User: The site I want to cover on this target, the DUF2524 domain-containing protein from Bacillus, poses a mixed chemical problem. Its helices present greasy side chains, M38, M42, I46 and I78, set among charged ones: K39, K45, K79 and K86 alongside E43, E49 and E82. A binder has to bury the grease without stranding the charges. The binder is a nanobody, and I number both chains sequentially from the first residue shown.
Target sequence: MELVQERKDDLNKKVMDKVQQLQVKFTQERTVELNDEMKQAMEEKIILESFISEQEGTIPDVVLVTLKQKIRRLNSDIKVCEARLKAYK
Starting nanobody: QVQLVESGGGLVQTGGSLRLSCAASGRIPDNYIFGWFRQAPGKEREFVSSIHWSYDITFYANSVKGRFTISRDNAKNTVYLQMNSLKAEDTAVYYCAAGLAGDISFRSGRGYDYWGQGTQVTVSS

Co-folded model of the target and the binder:
Amino acid sequence: MELVQERKDDLNKKVMDKVQQLQVKFTQERTVELNDEMKQAMEEKIILESFISEQEGTIPDVVLVTLKQKIRRLNSDIKVCEARLKAYK
Amino acid sequence: QVQLVESGGGLVQTGGSLRLSCAASGRIPDNYIFGWFRQAPGKEREFVSSIHWSYDITFYANSVKGRFTISRDNAKNTVYLQMNSLKAEDTAVYYCAAGLAGDISFRSGRGYDYWGQGTQVTVSS
């Protein structure tokens, strides 16, 4: 009885150590993914801003509104990524 | 709040190099982005480069890619702009700005919370 309980306690400790290891690895991998998503959103934002600036005065109003709406969505995506990254801290 | 002070400007010949510094006083939020802007006489302010304070995310204007390098030293609360292969068209007052990536406009500079006073860079032949 006591020897069986000591083996269960040792096994439980080993399992808990491995679970903690996997949780750390998952958090690190998710953090990398969120950083990449945020970088892509920033890159798209810069591209759209550059296009609008280079084509100033030649873009039809309905197209310009659409591009600005996409930029607002990209801003929201960046804020979501930042909020999710903060939650892992 | 945060104050930004640029330094390292000066007079240099075409082909030369300068390193600009943007020293921040105060606490910088982890999710800030720093931008370098420049304004030549009679021209509108233009975007040069930006770097995220916490992550290795950098951007460059096409006119400076391959010649300029932005970097940061978080321990010194400082952002740098290494300018190589300088040309006459790089002559401008260079400004440092800081703000949240989701709030700012990279090209127009709108939405940045803090701006420095500027440092003059003059490139002569």
How does the starting design meet the site?

Advisor: Every structure and every effect on binding discussed here comes from computation; none is a laboratory measurement. In the model, the binder's CDR2 lays Y55, I57 and F59 over target residues including M38, M42 and I46. In CDR3, F106 packs on M42, K45 and I46, while the backbones of A101 and I104 hydrogen-bond to K45. Binder D30 and D103 form salt bridges with target K89 and K79.

User: The first step is D30I + Y55L + A101V + I104F, which makes the binder greasier at four places. Does it favour or disfavour binding?

Advisor: It is predicted to disfavour binding, by a large margin, so the starting design stays the working design. The model no longer settles on a reliable placement, so the new contacts can't be read. What is at stake is clear from the old ones: D30's salt bridge with target K89, and Y55's packing on N35, M38 and L85. Isoleucine has no charge to offer K89, which may contribute, but four substitutions arrive together and none can be singled out.

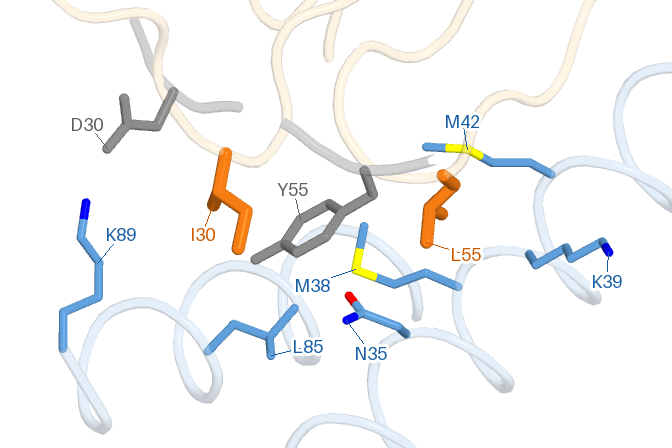
Close-up of D30I and Y55L, with the old side chains in gray, the new ones in orange and target residues N35, M38, K39, M42, L85 and K89 in blue. The close-ups each come from a single predicted structure, whose polar contacts are dashed; the text counts only contacts that most of the models share.

User: Next, I104E + S105K + F106R + R107V rewrites a stretch of CDR3. Gain, loss or no change?

Advisor: A large predicted loss; the working design is unchanged. Again there is no dependable pose to inspect. Before the step, binder F106 sits on target M42, K45 and I46, S105 hydrogen-bonds to E49, and R107 packs on E49 and S50. A likely factor is that F106R puts a charge where an aromatic ring had covered grease, though the step doesn't separate it from its three companions.

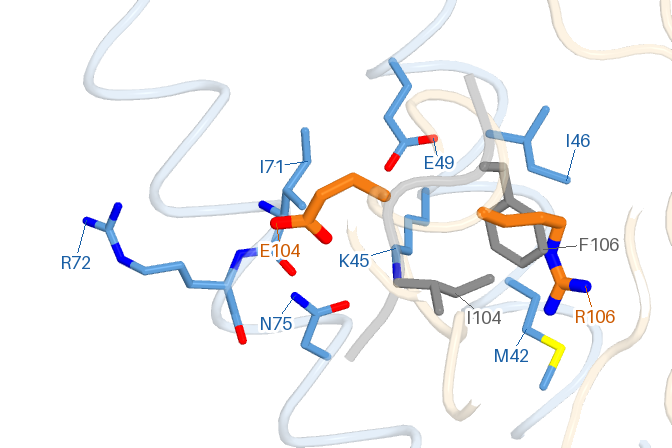
Close-up of I104E and F106R, the variant laid onto the earlier design's pose, with target residues M42, K45, I46, E49, I71, R72 and N75.

User: The same four positions can be filled differently: I104M + S105R + F106T + R107P. Is that a better binder, a worse one or an equivalent?

Advisor: A much worse binder, by prediction, and it is not carried forward. The placement is unreliable here too. Threonine is smaller and more polar than phenylalanine, so F106T probably gives up much of the cover over target M42 and I46. The other three substitutions could matter as well.

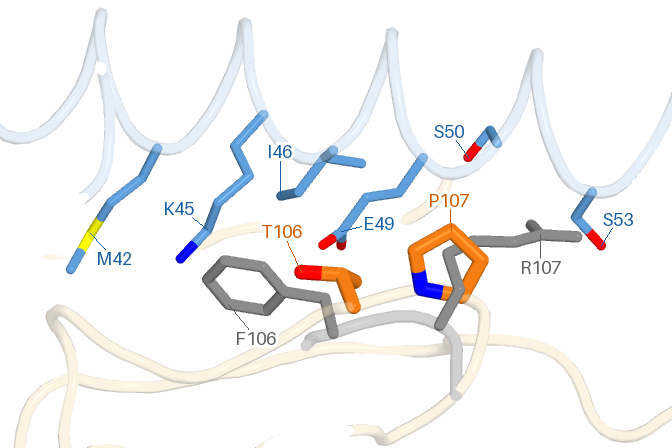
Close-up of F106T and R107P, with target residues M42, K45, I46, E49, S50 and S53.

User: Now a single substitution in CDR2, F59I. F59 packs on target M42, E43 and I46. Does losing the ring damage binding?

Advisor: It doesn't; binding is predicted to improve, and F59I joins the working design. I59 keeps packing on the same three target residues. Around it, binder H52 gains a hydrogen bond to E82 and I57 reaches N35 and M38, while N31 lets go of E82. Perhaps the smaller, still greasy side chain lets its neighbours sit closer. Since F59I is alone, the gain belongs to it.

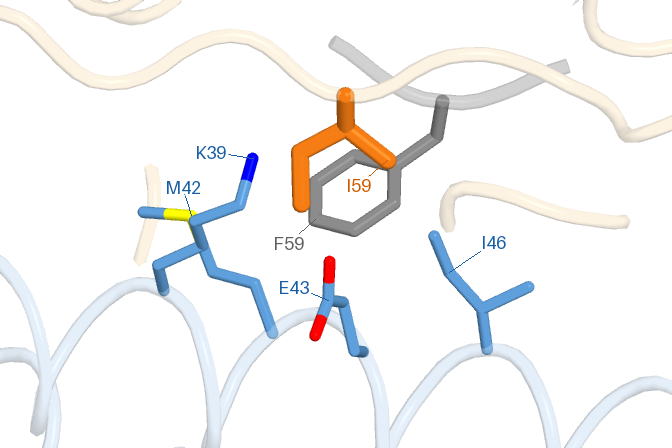
Close-up of F59I, with target residues K39, M42, E43 and I46.

User: On top of that, take R27F + Y55F + L100R + S105V. Is this variant worse than the working design?

Advisor: No, it's predicted to be better, and all four substitutions are kept. Binder F55 now packs on target N35, M38, K39 and M42, where Y55 had M38 and L85. R100 comes near E82, and F27 makes no lasting contact. There are costs: S105's hydrogen bond to E49 goes, leaving V105 only grazing that residue, and H52 trades its bond with E82 for packing on M42. Dropping tyrosine's hydroxyl may suit the greasy patch under F55, but the credit is shared.

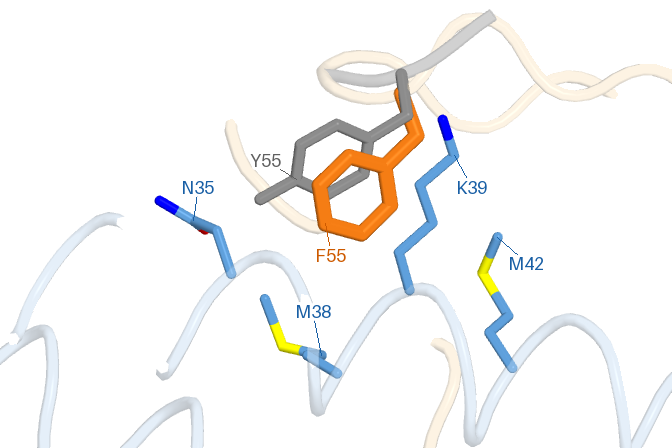
Close-up of Y55F, the old binder laid onto the new pose, with target residues N35, M38, K39 and M42.

User: Then I57T + V105L + F106W + R107K, which includes a larger aromatic at 106. Does it favour binding?

Advisor: The prediction says it strongly disfavours binding, so the working design stands. Contact by contact this is surprising. Binder W106 keeps F106's contacts and adds target I78, L105 packs on E49, K107 packs on E49, S50 and S53, and T57 hydrogen-bonds to N35. However, the whole pose shifts, and F55 loses N35 and K39. The listed contacts don't explain so large a drop; more contacts need not mean a better fit.

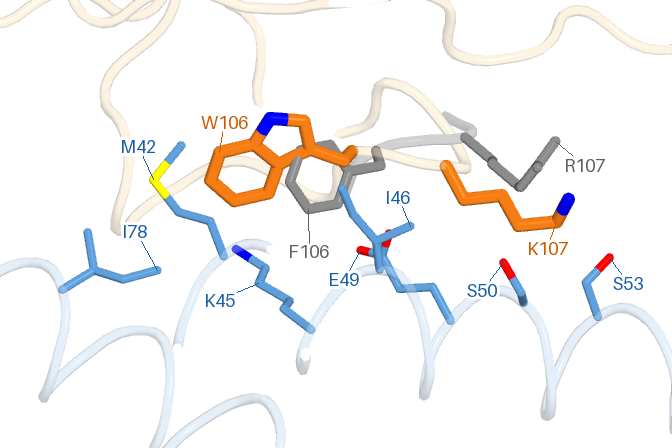
Close-up of F106W and R107K, with target residues M42, K45, I46, E49, S50, S53 and I78.

User: What about I33Y + F55L + D103F? Gain, loss or no change?

Advisor: A large loss, as predicted, and none of it is kept. The model gives no trustworthy pose. In the working design, binder D103 holds a salt bridge with target K79 and F55 packs across N35, M38, K39 and M42. Phenylalanine can't supply D103's negative charge, a plausible part of the problem, but the three substitutions aren't tested apart.

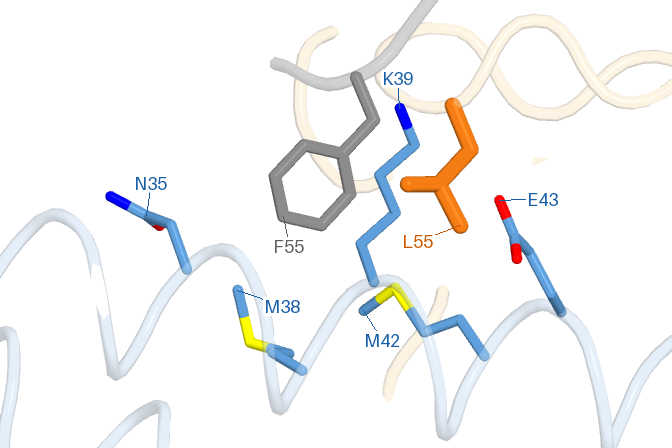
Close-up of F55L, with target residues N35, M38, K39, M42 and E43.

User: Now N31D + G102A + D103E + F106A. Two of these keep or add negative charge. Better, worse or equivalent?

Advisor: Much worse, in the prediction, and the working design doesn't change. Binder D31 does gain a salt bridge with target K86. Against that, E103 merely grazes K79 instead of pairing with it, and A106 loses F106's packing on M42, K45 and I46 along with the backbone hydrogen bond to E49. The pose moves as well. Alanine is too small to replace the ring's cover, which probably hurts, though the blame can't be divided.

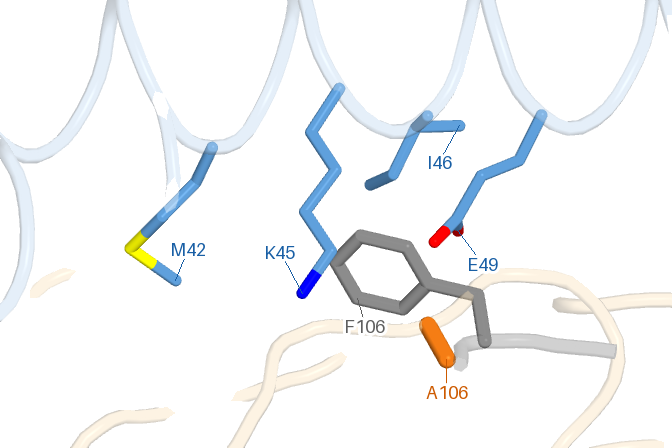
Close-up of F106A, with target residues M42, K45, I46 and E49.

User: Consider A101V + R107F + G109P, all in CDR3. Does this damage binding?

Advisor: It doesn't; the model expects binding to improve, and all three enter the working design. Binder V101 packs on target I78 as well as M42 and keeps its backbone hydrogen bond to K45. F107 packs on E49 and S50, replacing R107's hydrogen bond to S50. P109 touches nothing consistently. Valine's extra bulk over alanine offers a simple reason for the new I78 contact, but the improvement belongs to the group.

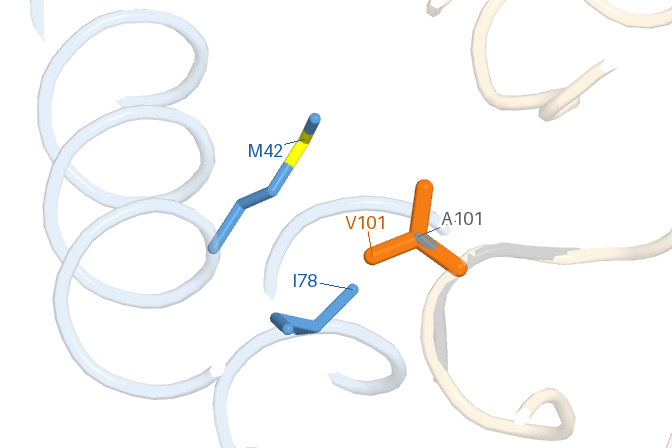
Close-up of A101V, with target residues M42 and I78.

User: Next comes H52Y + R100D + D103Q, which alters two charged positions. In the working design, R100 pairs with target E82 and D103 with K79. Is the variant worse?

Advisor: Yes, far worse by prediction, so it is set aside. Binder D100 now pairs with K79 but sits close to E82, a like charge, and Q103 only brushes K45 and K79. Y52 packs on M38 and M42, so the greasy side gains a little there, while F106 loses M42. Reversing the charge beside E82 is a reasonable suspect, with the loss of D103's charge tangled up in the same step.

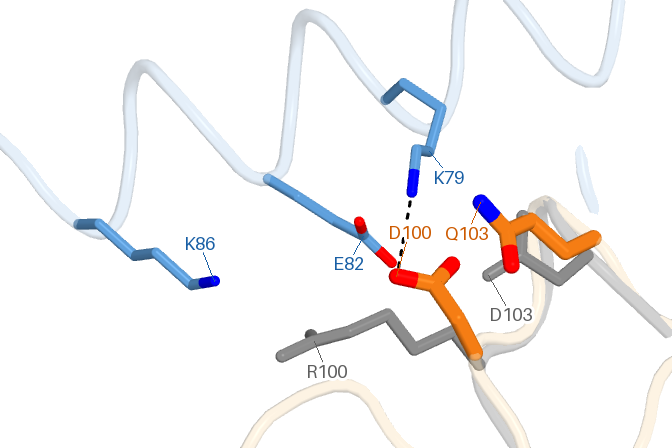
Close-up of R100D and D103Q, with target residues K79, E82 and K86.

User: A lone substitution in CDR1, P29S, comes next. Does it favour or disfavour binding?

Advisor: It does neither; predicted binding is about the same, and P29 stays. P29 has no lasting contact with the target, and S29 just reaches the edge of E82. So slight a touch would be expected to change little.

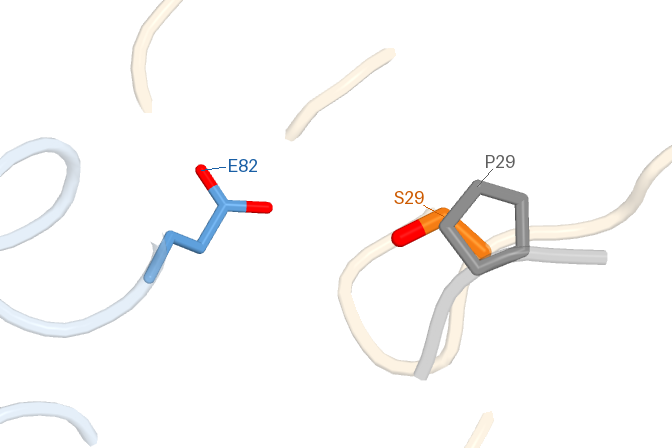
Close-up of P29S, with target residue E82.

User: F55L + I57L + I104S + V105A trims or reshapes four greasy side chains. Gain or loss?

Advisor: Loss, and a large one in the prediction; the working design holds. Binder L55 packs on target N35, M38 and K39 but gives up M42. L57 swaps K39 for I46, S104 keeps the backbone hydrogen bond to K45, and A105 stays at the fringe of E49. Less greasy bulk at 104 and 105 may weaken the loop, but the contact changes look too modest to account for the size of the drop.

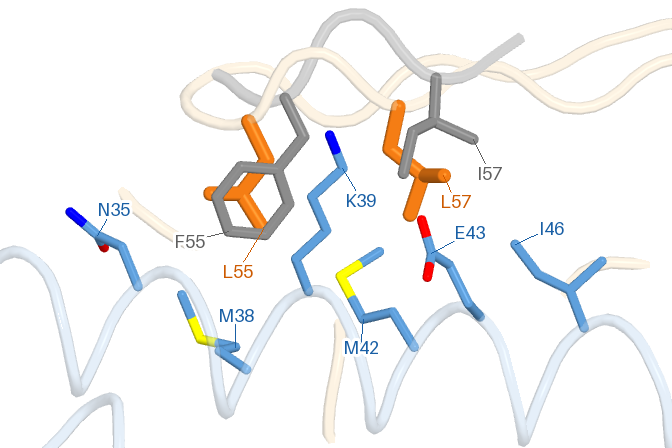
Close-up of F55L and I57L, with target residues N35, M38, K39, M42, E43 and I46.

User: I59F + D103Q + I104Y puts the original phenylalanine back at 59. How does it rate: better, worse or equivalent?

Advisor: Much worse, the model predicts, and I59 remains in the working design. No reliable pose emerges. Going in, binder I59 packs on target I46, D103 pairs with K79, and I104's backbone hydrogen-bonds to K45. Glutamine is uncharged, so it can't restore the salt bridge with K79; whether that outweighs the other two substitutions is unknown.

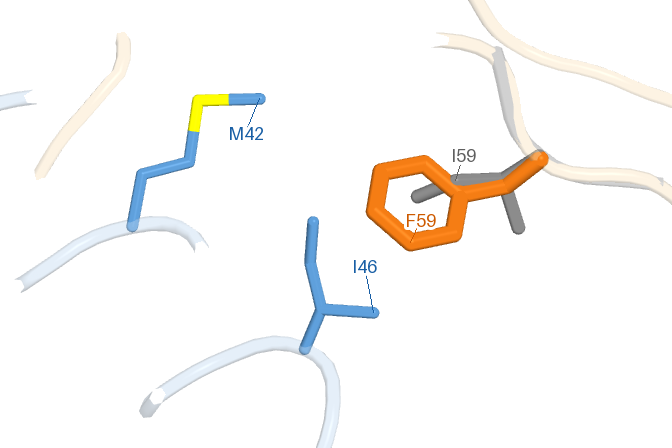
Close-up of I59F, the variant laid onto the earlier design's pose, with target residues M42 and I46.

User: Take I33V + F55W + R100Y + F107L. Does it damage binding?

Advisor: It does; binding is predicted to suffer, plainly though not drastically, and nothing is kept. Binder W55 holds the same target residues as F55: M38, K39 and M42. Y100 packs on K79 and E82 and hydrogen-bonds to E82, but has no positive charge to pair with that glutamate, a possible weakness. L107 moves off E49 to S50 and S53, and V101 loses I78. The step can't say which matters most.

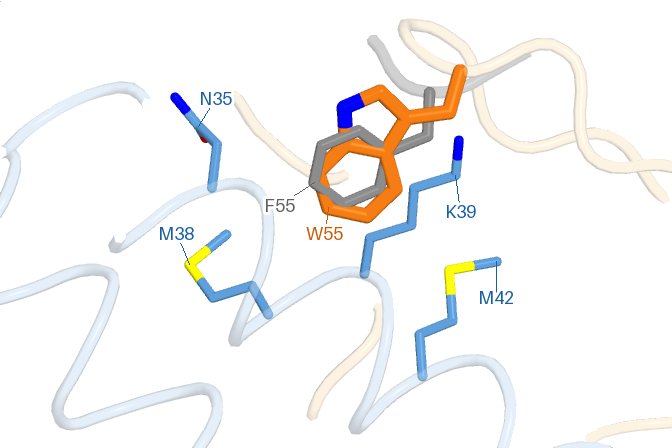
Close-up of F55W, with target residues N35, M38, K39 and M42.

User: And I33V by itself: is it worse than the working design?

Advisor: No, the two are predicted to be comparable, and I33 is retained. Both side chains merely graze target M42, and the only other change is that binder N31 loses M38. Valine is just slightly smaller than isoleucine and equally greasy, which fits the small effect. It also makes I33V an unlikely main cause of the previous step's loss.

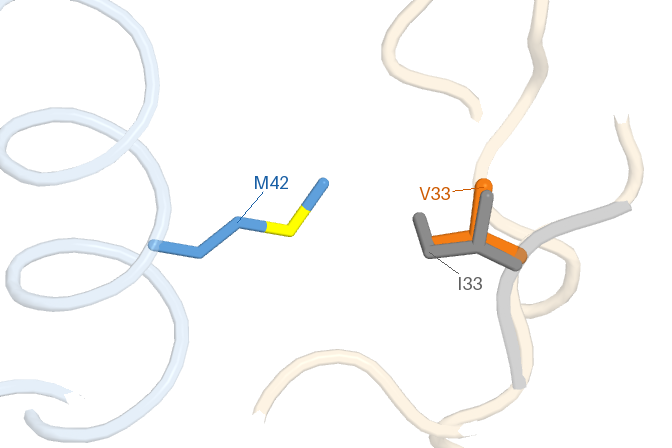
Close-up of I33V, with target residue M42.

User: Finally for these loops, I33L + I59F + G102A. Does it favour binding?

Advisor: It is predicted to disfavour binding strongly, and the working design stays put. Locally, binder A102 gains a backbone hydrogen bond to target N75 and packs on N75 and K79, and F59 packs on M42 and I46. Meanwhile F55 loses K39 and M42. That lost cover over M42 may contribute, but the contacts don't fully explain the result.

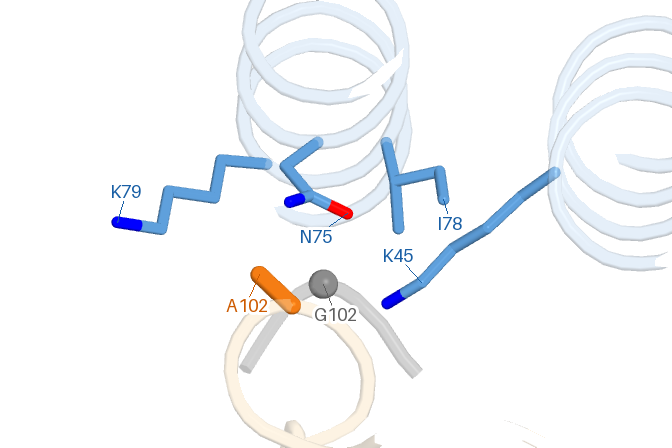
Close-up of G102A, with target residues K45, N75, I78 and K79.

User: Which design comes out on top, then?

Advisor: The working design after A101V + R107F + G109P. It differs from the start by R27F, Y55F, F59I, L100R, A101V, S105V, R107F and G109P, and its predicted binding is far better than the starting design's.
Final nanobody: QVQLVESGGGLVQTGGSLRLSCAASGFIPDNYIFGWFRQAPGKEREFVSSIHWSFDITIYANSVKGRFTISRDNAKNTVYLQMNSLKAEDTAVYYCAAGRVGDIVFFSPRGYDYWGQGTQVTVSS

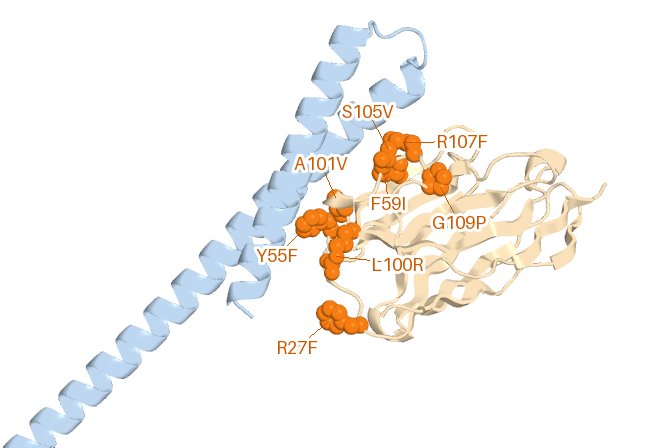
The whole final complex, with the target in pale blue, the binder in pale orange and the side chains that differ from the start as orange spheres.

User: What does this target want from a binder?

Advisor: The predictions favour a greasy centre with matched charges around it. Over target M38, M42 and I46, they favour binder F55, I57, I59 and F106. Only the benefit of I59 over phenylalanine is isolated. Leucine or tryptophan at 55, and arginine, threonine, tryptophan or alanine at 106, appear only in losing groups, so keeping phenylalanine at both is the cautious choice.

Around that centre, charge should oppose charge: D30 facing K89, D103 facing K79 and R100 facing E82. Every group that replaces one of these pairs loses, even when glutamate stands in for D103, though no such swap is tested alone. Avoid a negative charge beside E82.

In CDR3, V101 adds cover on I78, and F107 suits E49 and S50, both within a group that improves. I104 is best left alone, since all five replacements fall in losing groups, and G102 likewise, on thinner evidence. Positions 29 and 33 look tolerant of the small changes P29S and I33V. Above all, judge a substitution by the whole predicted fit: several steps here add contacts and still lose.